Student: One arginine on a helix of the target, an HTH hxlR-type domain-containing protein, meets two helices of our 65-residue minibinder.

The target is: MFVAGRHVRSRPVRDVCALQAVLAIISNKWVPAVFEHLSGATELSYGDLYRRINGASRKMLSATLRNLVRDGLVQRSPRTGPPPQRVYYRLTNLGRSLVDSLDGLHAWADSHVHVIEAARQPRAD

The starting binder is: GLSFRELFRLYQYLYDEFGPDAEPQFYAVLEAMGEDLSDPEVRRRAREAIDRFDRALDEEAAAAQ

A model of the two together, with the target as the first chain:
């Protein structure tokens, strides 16, 4: 069956690879935790993040931060002065915009997870 | 100089604050404390402490999986 007679304005097919690349970033379970704490502060040191994020090993947090800096979502800012020079992390404008976009998905999940869970239950017939 | 244990503890404290940037901070702190980084023995001992701590990090990460 075709939908005859309707003129639909053409929209390009979205590039699934771009969406998949972003989803891969946030699938790291420590990324949401880093985003949460950086969203609530102007900037945090490595030690601040390590103390706030329960359960992350030093290596996992270090790798997570390195990848977020590489991807331009987090900015690393060393303080000037005598050693040791404390290093601070903050969301970039790009990182902030991603966090804001994810807030919508988070709200959707909060509102609908119970529907998904209910659909998974076997029906009582 | 500092003993191996003291070098290891210093690097650990710096790693807890600096994470992946701890190594350059370690050398900077050692120099500020008066260690002569042109001395290959000083560099060797510092490298040993870093390498031992990096192995401890790998063990920590494996245990957390």
């Amino acid at each position: 069956m075709f939908v005859a007679g309707r003129h639909v304005r053409s929209r390009p097919v979205r590039d699934v690879c771009a969406l998949q690349a972003v989803l891969a970033i946030i699938s790291n379970k420590w990324v949401p935790a880093v985003f949460e704490h950086l969203s609530g502060a102007t900037e945090l040191s490595y030690g601040d993040l390590y103390r706030r994020i329960n359960g992350a090993s030093r290596k996992m947090l270090s790798a997570t931060l390195r990848n977020l800096v590489r991807d331009g979502l987090v900015q690393r800012s060393p303080r000037t002065g005598p050693p040791p020079q404390r290093v601070y992390y903050r969301l970039t404008n790009l990182g902030r915009s991603l966090v804001d976009s994810l807030d919508g998905l988070h709200a959707w999940a909060d509102s609908h997870v119970h529907v998904i869970e209910a659909a998974r239950q076997p029906r009582a017939d | 100089g500092l003993s191996f244990r003291e070098l290891f503890r210093l690097y650990q404290y710096l790693y807890d604050e600096f994470g992946p940037d701890a190594e350059p901070q370690f050398y900077a702190v050692l120099e500020a404390m008066g260690e002569d980084l042109s001395d290959p023995e000083v560099r060797r001992r510092a490298r040993e402490a870093i390498d031992r701590f990096d192995r401890a990090l790998d063990e920590e990460a494996a245990a957390a999986q």

What surrounds that arginine?

Tutor: It is target R58, contacted by binder Y15 and D16 in helix 1 and L57 and E60 in helix 3. Elsewhere, helices 1 and 2 rest against the target's P83 to R86 loop. All structures and outcomes here are computed, not measured. Each variant is built on and compared with the best design so far, the incumbent.

Student: With E17A and A61H, is predicted binding stronger or weaker?

Tutor: Weaker. Binder E17 originally forms salt bridges with target R51 and R86, while A61 in helix 3 touches target K59. The variant cannot be placed reliably. Losing the acid is a plausible cause, but neither replacement is isolated.

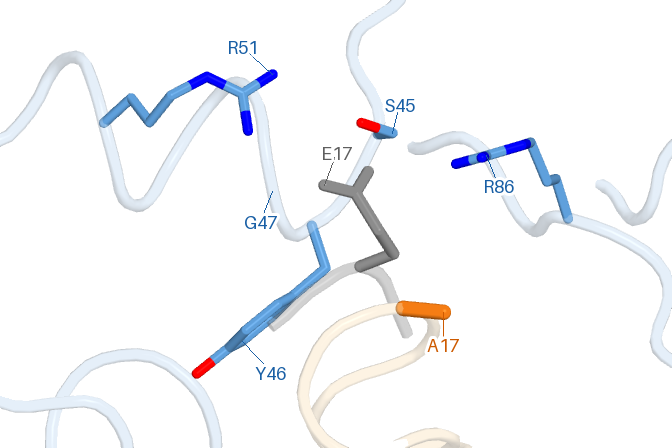
E17A near target G47, R51 and R86, with the old side chain gray, the new one orange and target residues blue. The close-ups each come from a single predicted structure, whose polar contacts are dashed; only those that persist from model to model count as bonds in the text.

Student: If the binder carries D16S, does binding strengthen?

Tutor: No, it is predicted to stay about the same. A salt bridge to target R58 becomes a hydrogen bond, apparently an even trade. The starting design remains the incumbent.

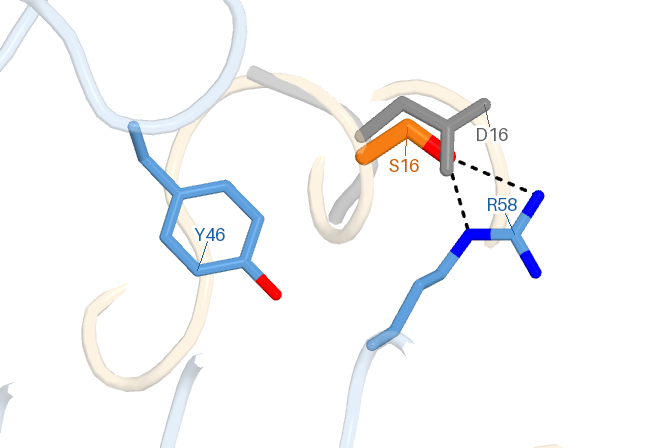
D16S beside target Y46 and R58.

Student: Should the variant with Q12D and F18Y bind worse than the incumbent?

Tutor: No, it is expected to bind better, and both helix 1 replacements are kept. Binder Q12 only grazes target R58, whereas D12 forms a salt bridge with it. Y18 retains the ring's packing on target P84 through V87 and adds hydrogen bonds to the backbone of P84, Q85 and R86. Binder F53 also settles against R58. Either replacement could account for the gain.

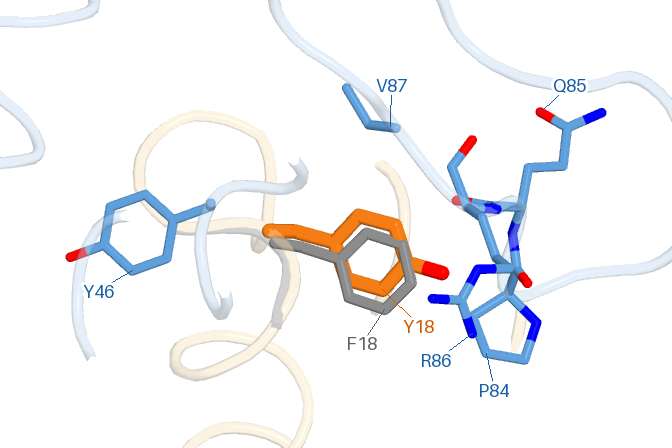
F18Y with target P84, Q85, R86 and V87.

Student: Should D16S be avoided on this incumbent?

Tutor: No, here it boosts predicted binding and is kept. Position 16 again trades its salt bridge to target R58 for a hydrogen bond, and its backbone bond with target G47 passes to binder E17. Binder D12 gains a backbone hydrogen bond to R58 and D21 meets target V87, although L14 leaves target P84 and Y18 loses its bonds to P84 and Q85. Perhaps, with D12 one turn away, removing a second acid now relieves repulsion.

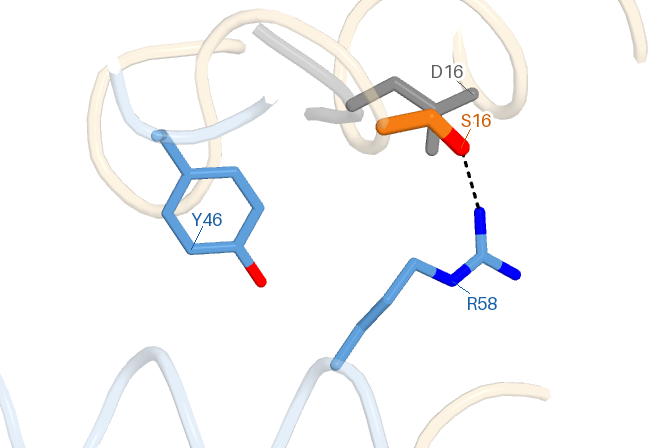
D16S with target Y46 and R58.

Student: Which word fits the modelled binding of Q25L, stronger or weaker?

Tutor: Weaker, by a lot. Binder Q25 in helix 2 lies against target P84 and Q85 and hydrogen-bonds to the Q85 backbone. Leucine keeps only the P84 contact. Binder A28 also loses target P83, and D12 its backbone bond to R58. An exposed backbone probably needs a polar partner here.

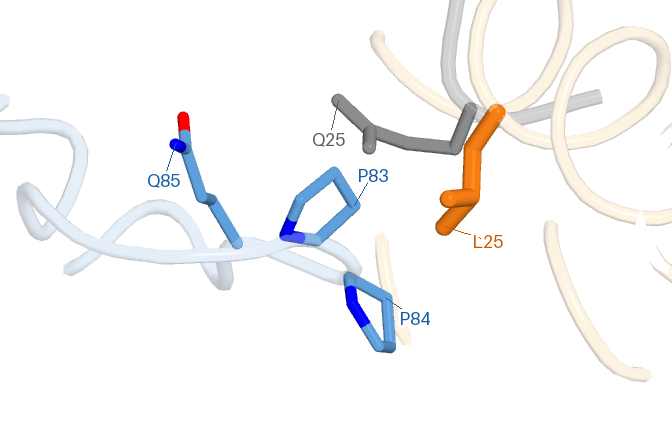
Q25L beside target P83, P84 and Q85.

Student: Would D21Q with Q65P make binding stronger?

Tutor: No, it is predicted to weaken instead. In a binder loop, Q21 still touches target V87 but lacks the aspartate's salt bridge to target R76. At the binder's tail, P65 brushes target K29, where glutamine has no lasting contact. The lost charge pair is the likelier cause, though the proline may contribute.

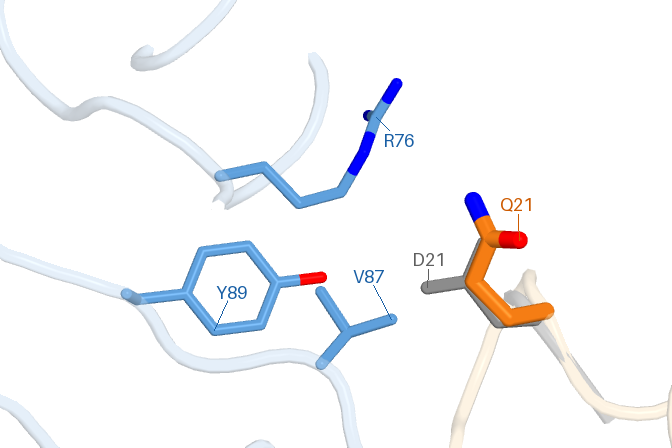
D21Q among target R76, V87 and Y89.

Student: Is Y11F with E60D expected to bind worse?

Tutor: Yes, worse than the incumbent. Position 11 in helix 1 has no persistent target contact either way. Binder E60 rests on target S57 and R58, engaging both the charge and the backbone of R58, while D60 hardly reaches them. Aspartate may simply be too short, though Y11F is not ruled out.

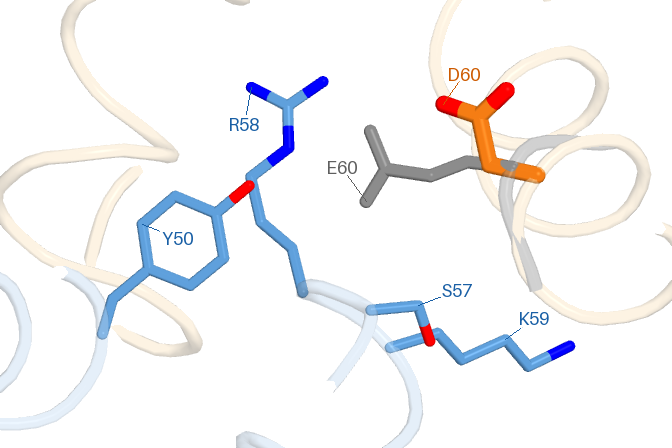
E60D near target S57, R58 and K59.

Student: Should D58H be avoided?

Tutor: Yes, computed binding drops. Binder D58 in helix 3 lies against target K59 and forms a salt bridge with it. Histidine only skims that lysine, which suggests the negative charge matters.

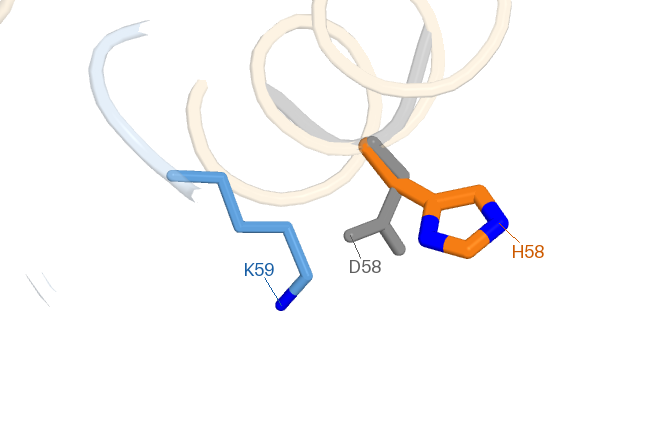
D58H beside target K59.

Student: Is D12N stronger or weaker?

Tutor: Neither; the prediction is about equal, so D12 stays. Asparagine preserves the backbone hydrogen bond to target R58 and replaces the salt bridge with a hydrogen bond. A neutral polar group seems sufficient here.

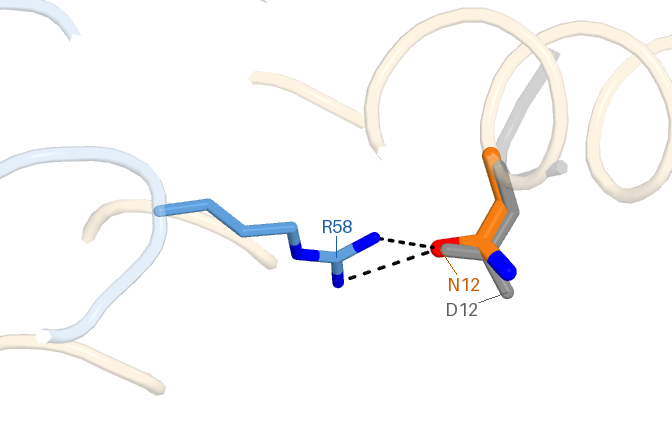
D12N beside target R58.

Student: If the binder carries S16L and L57I, does it bind more strongly?

Tutor: No, predicted binding weakens sharply. In the incumbent, S16 hydrogen-bonds to target R58, and L57 lies against R58 and K59. The variant has no trustworthy bound arrangement, so contacts cannot assign the blame. Added bulk at 16 or altered branching at 57 might disturb the fit around the arginine.

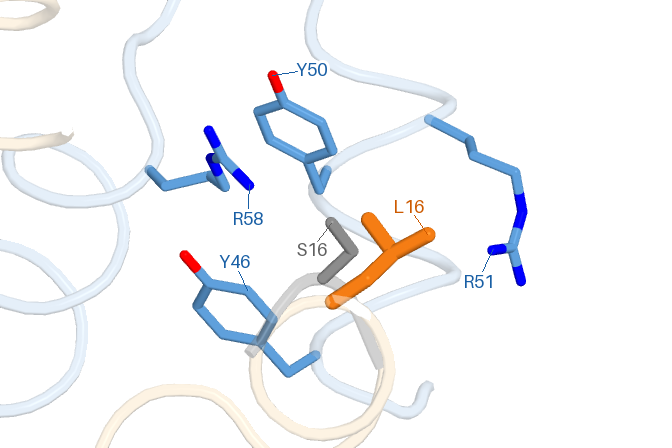
S16L among target Y46, Y50, R51 and R58.

Student: Should E17A with F53Y bind worse than the incumbent?

Tutor: Yes, it is predicted to be far worse. Alanine cannot form binder E17's salt bridges to target R51 and R86, and tyrosine adds a hydroxyl to the helix 3 ring that touches target R58. The new contacts are too uncertain to describe. Both variants containing E17A suffer, which implicates it without isolating it.

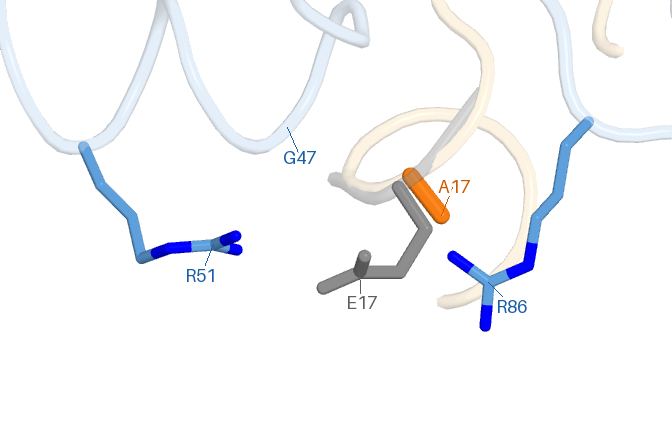
E17A with target G47, R51 and R86.

Student: Should Q25N with A32Q be avoided?

Tutor: No, the pair improves modelled binding and joins the incumbent. Binder N25 gives up packing on target Q85 but keeps the P84 contact and, unlike leucine, the bond to the Q85 backbone. Further along helix 2, Q32 hydrogen-bonds to the backbone of target P83, where alanine has no stable contact. Both amides appear suited to this loop, though their contributions cannot be separated.

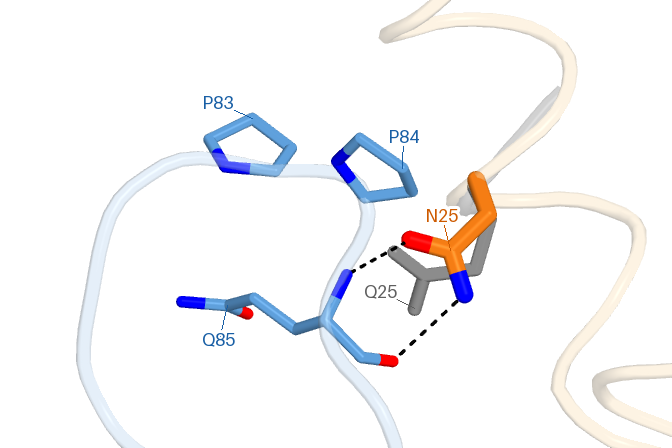
Q25N beside target P83, P84 and Q85.

Student: Stronger or weaker for A56V?

Tutor: Neither; computed binding is about equal, and the incumbent stands. Alanine in helix 3 has no regular target partner, and valine just grazes target R58. Meanwhile binder E60 loses its contact with target S57 and its bond to the R58 backbone, at no evident net cost.

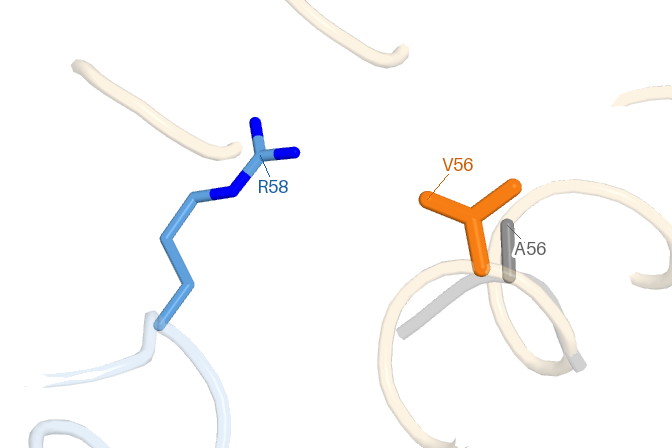
A56V near target R58.

Student: Would R52A strengthen binding?

Tutor: No, it is expected to stay about the same. Neither side chain at this helix 3 position engages the target consistently, which probably explains the indifference. R52 stays.

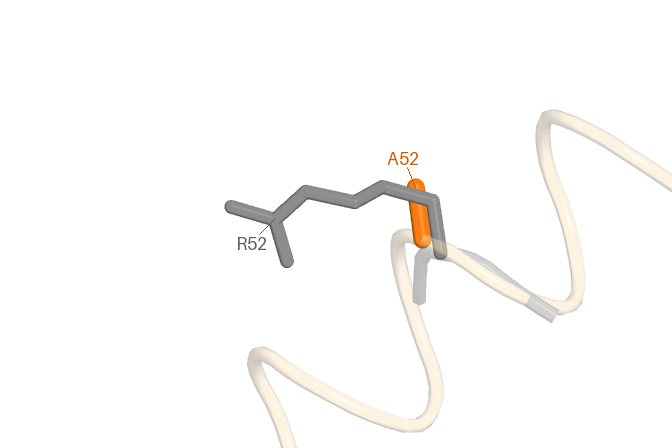
R52A, with no target residue close enough to be drawn.

Student: Should E17D with L57N bind worse?

Tutor: Yes, much worse in the prediction. Binder D17 retains the links to target G47, R51 and R86. N57 still touches target K59, but hydrogen-bonds to R58 instead of packing against it. Binder E60 loses its salt bridge and backbone bond to R58, and Q32 its bond to target P83, although binder D54 gains a salt bridge with K59. Losing leucine's nonpolar surface may be the trouble, but the shorter acid could also shift the binder.

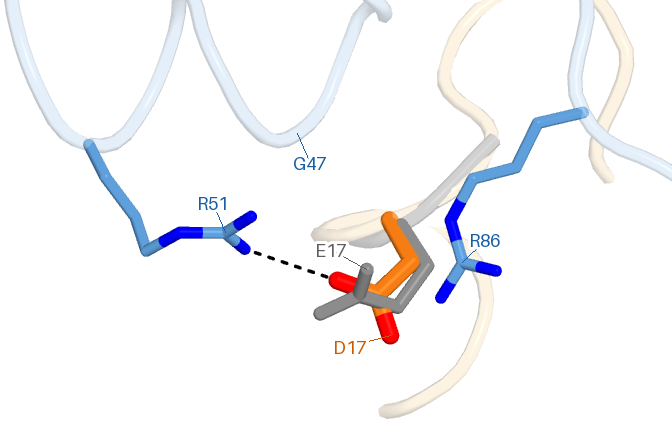
E17D with target G47, R51 and R86.

Student: Should F53V with A56V be avoided?

Tutor: No, it boosts predicted binding, and both are kept. Binder V53 gives up the ring's contact with target R58, while V56 brushes that arginine. Binder E60 loses target S57 and the R58 backbone bond, and A61 leaves target K59. Since A56V alone is neutral, F53V seems to help, by itself or in combination. The contacts do not explain why.

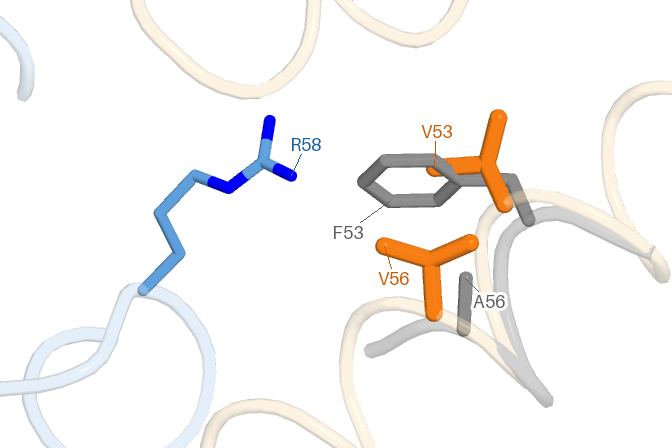
F53V and A56V near target R58.

Student: Which design is best overall?

Tutor: This one, carrying Q12D, D16S, F18Y, Q25N, A32Q, F53V and A56V. It is predicted to bind far better than the start, with a confidently modelled interface.

Its sequence is: GLSFRELFRLYDYLYSEYGPDAEPNFYAVLEQMGEDLSDPEVRRRAREAIDRVDRVLDEEAAAAQ

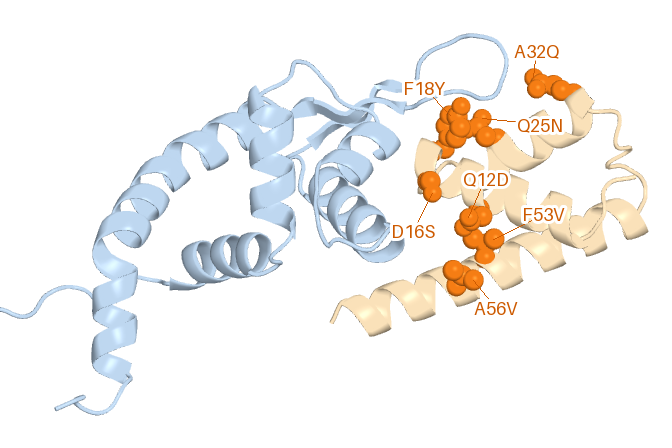
The final complex, with the target pale blue, the binder pale orange and side chains that differ from the start as orange spheres.

Student: So what does this target want from a binder?

Tutor: The predictions favor acids facing its basic residues: binder E17 for target R51 and R86, D21 for R76, D58 for K59 and E60 for R58. Around R58 they also favor packing from binder Y15 and L57, aspartate or asparagine at 12, and serine at 16 rather than a second acid. Along the target's P83 to R86 loop, they favor side chains that can hydrogen-bond, namely binder Y18, N25 and Q32, with A28 and V29 against the prolines.

They argue against leucine at binder position 25 and histidine at 58. With less certainty, because those replacements come in pairs, they also discourage removing the acid at 17 or 21, shortening it at 60, putting leucine at 16, or replacing L57.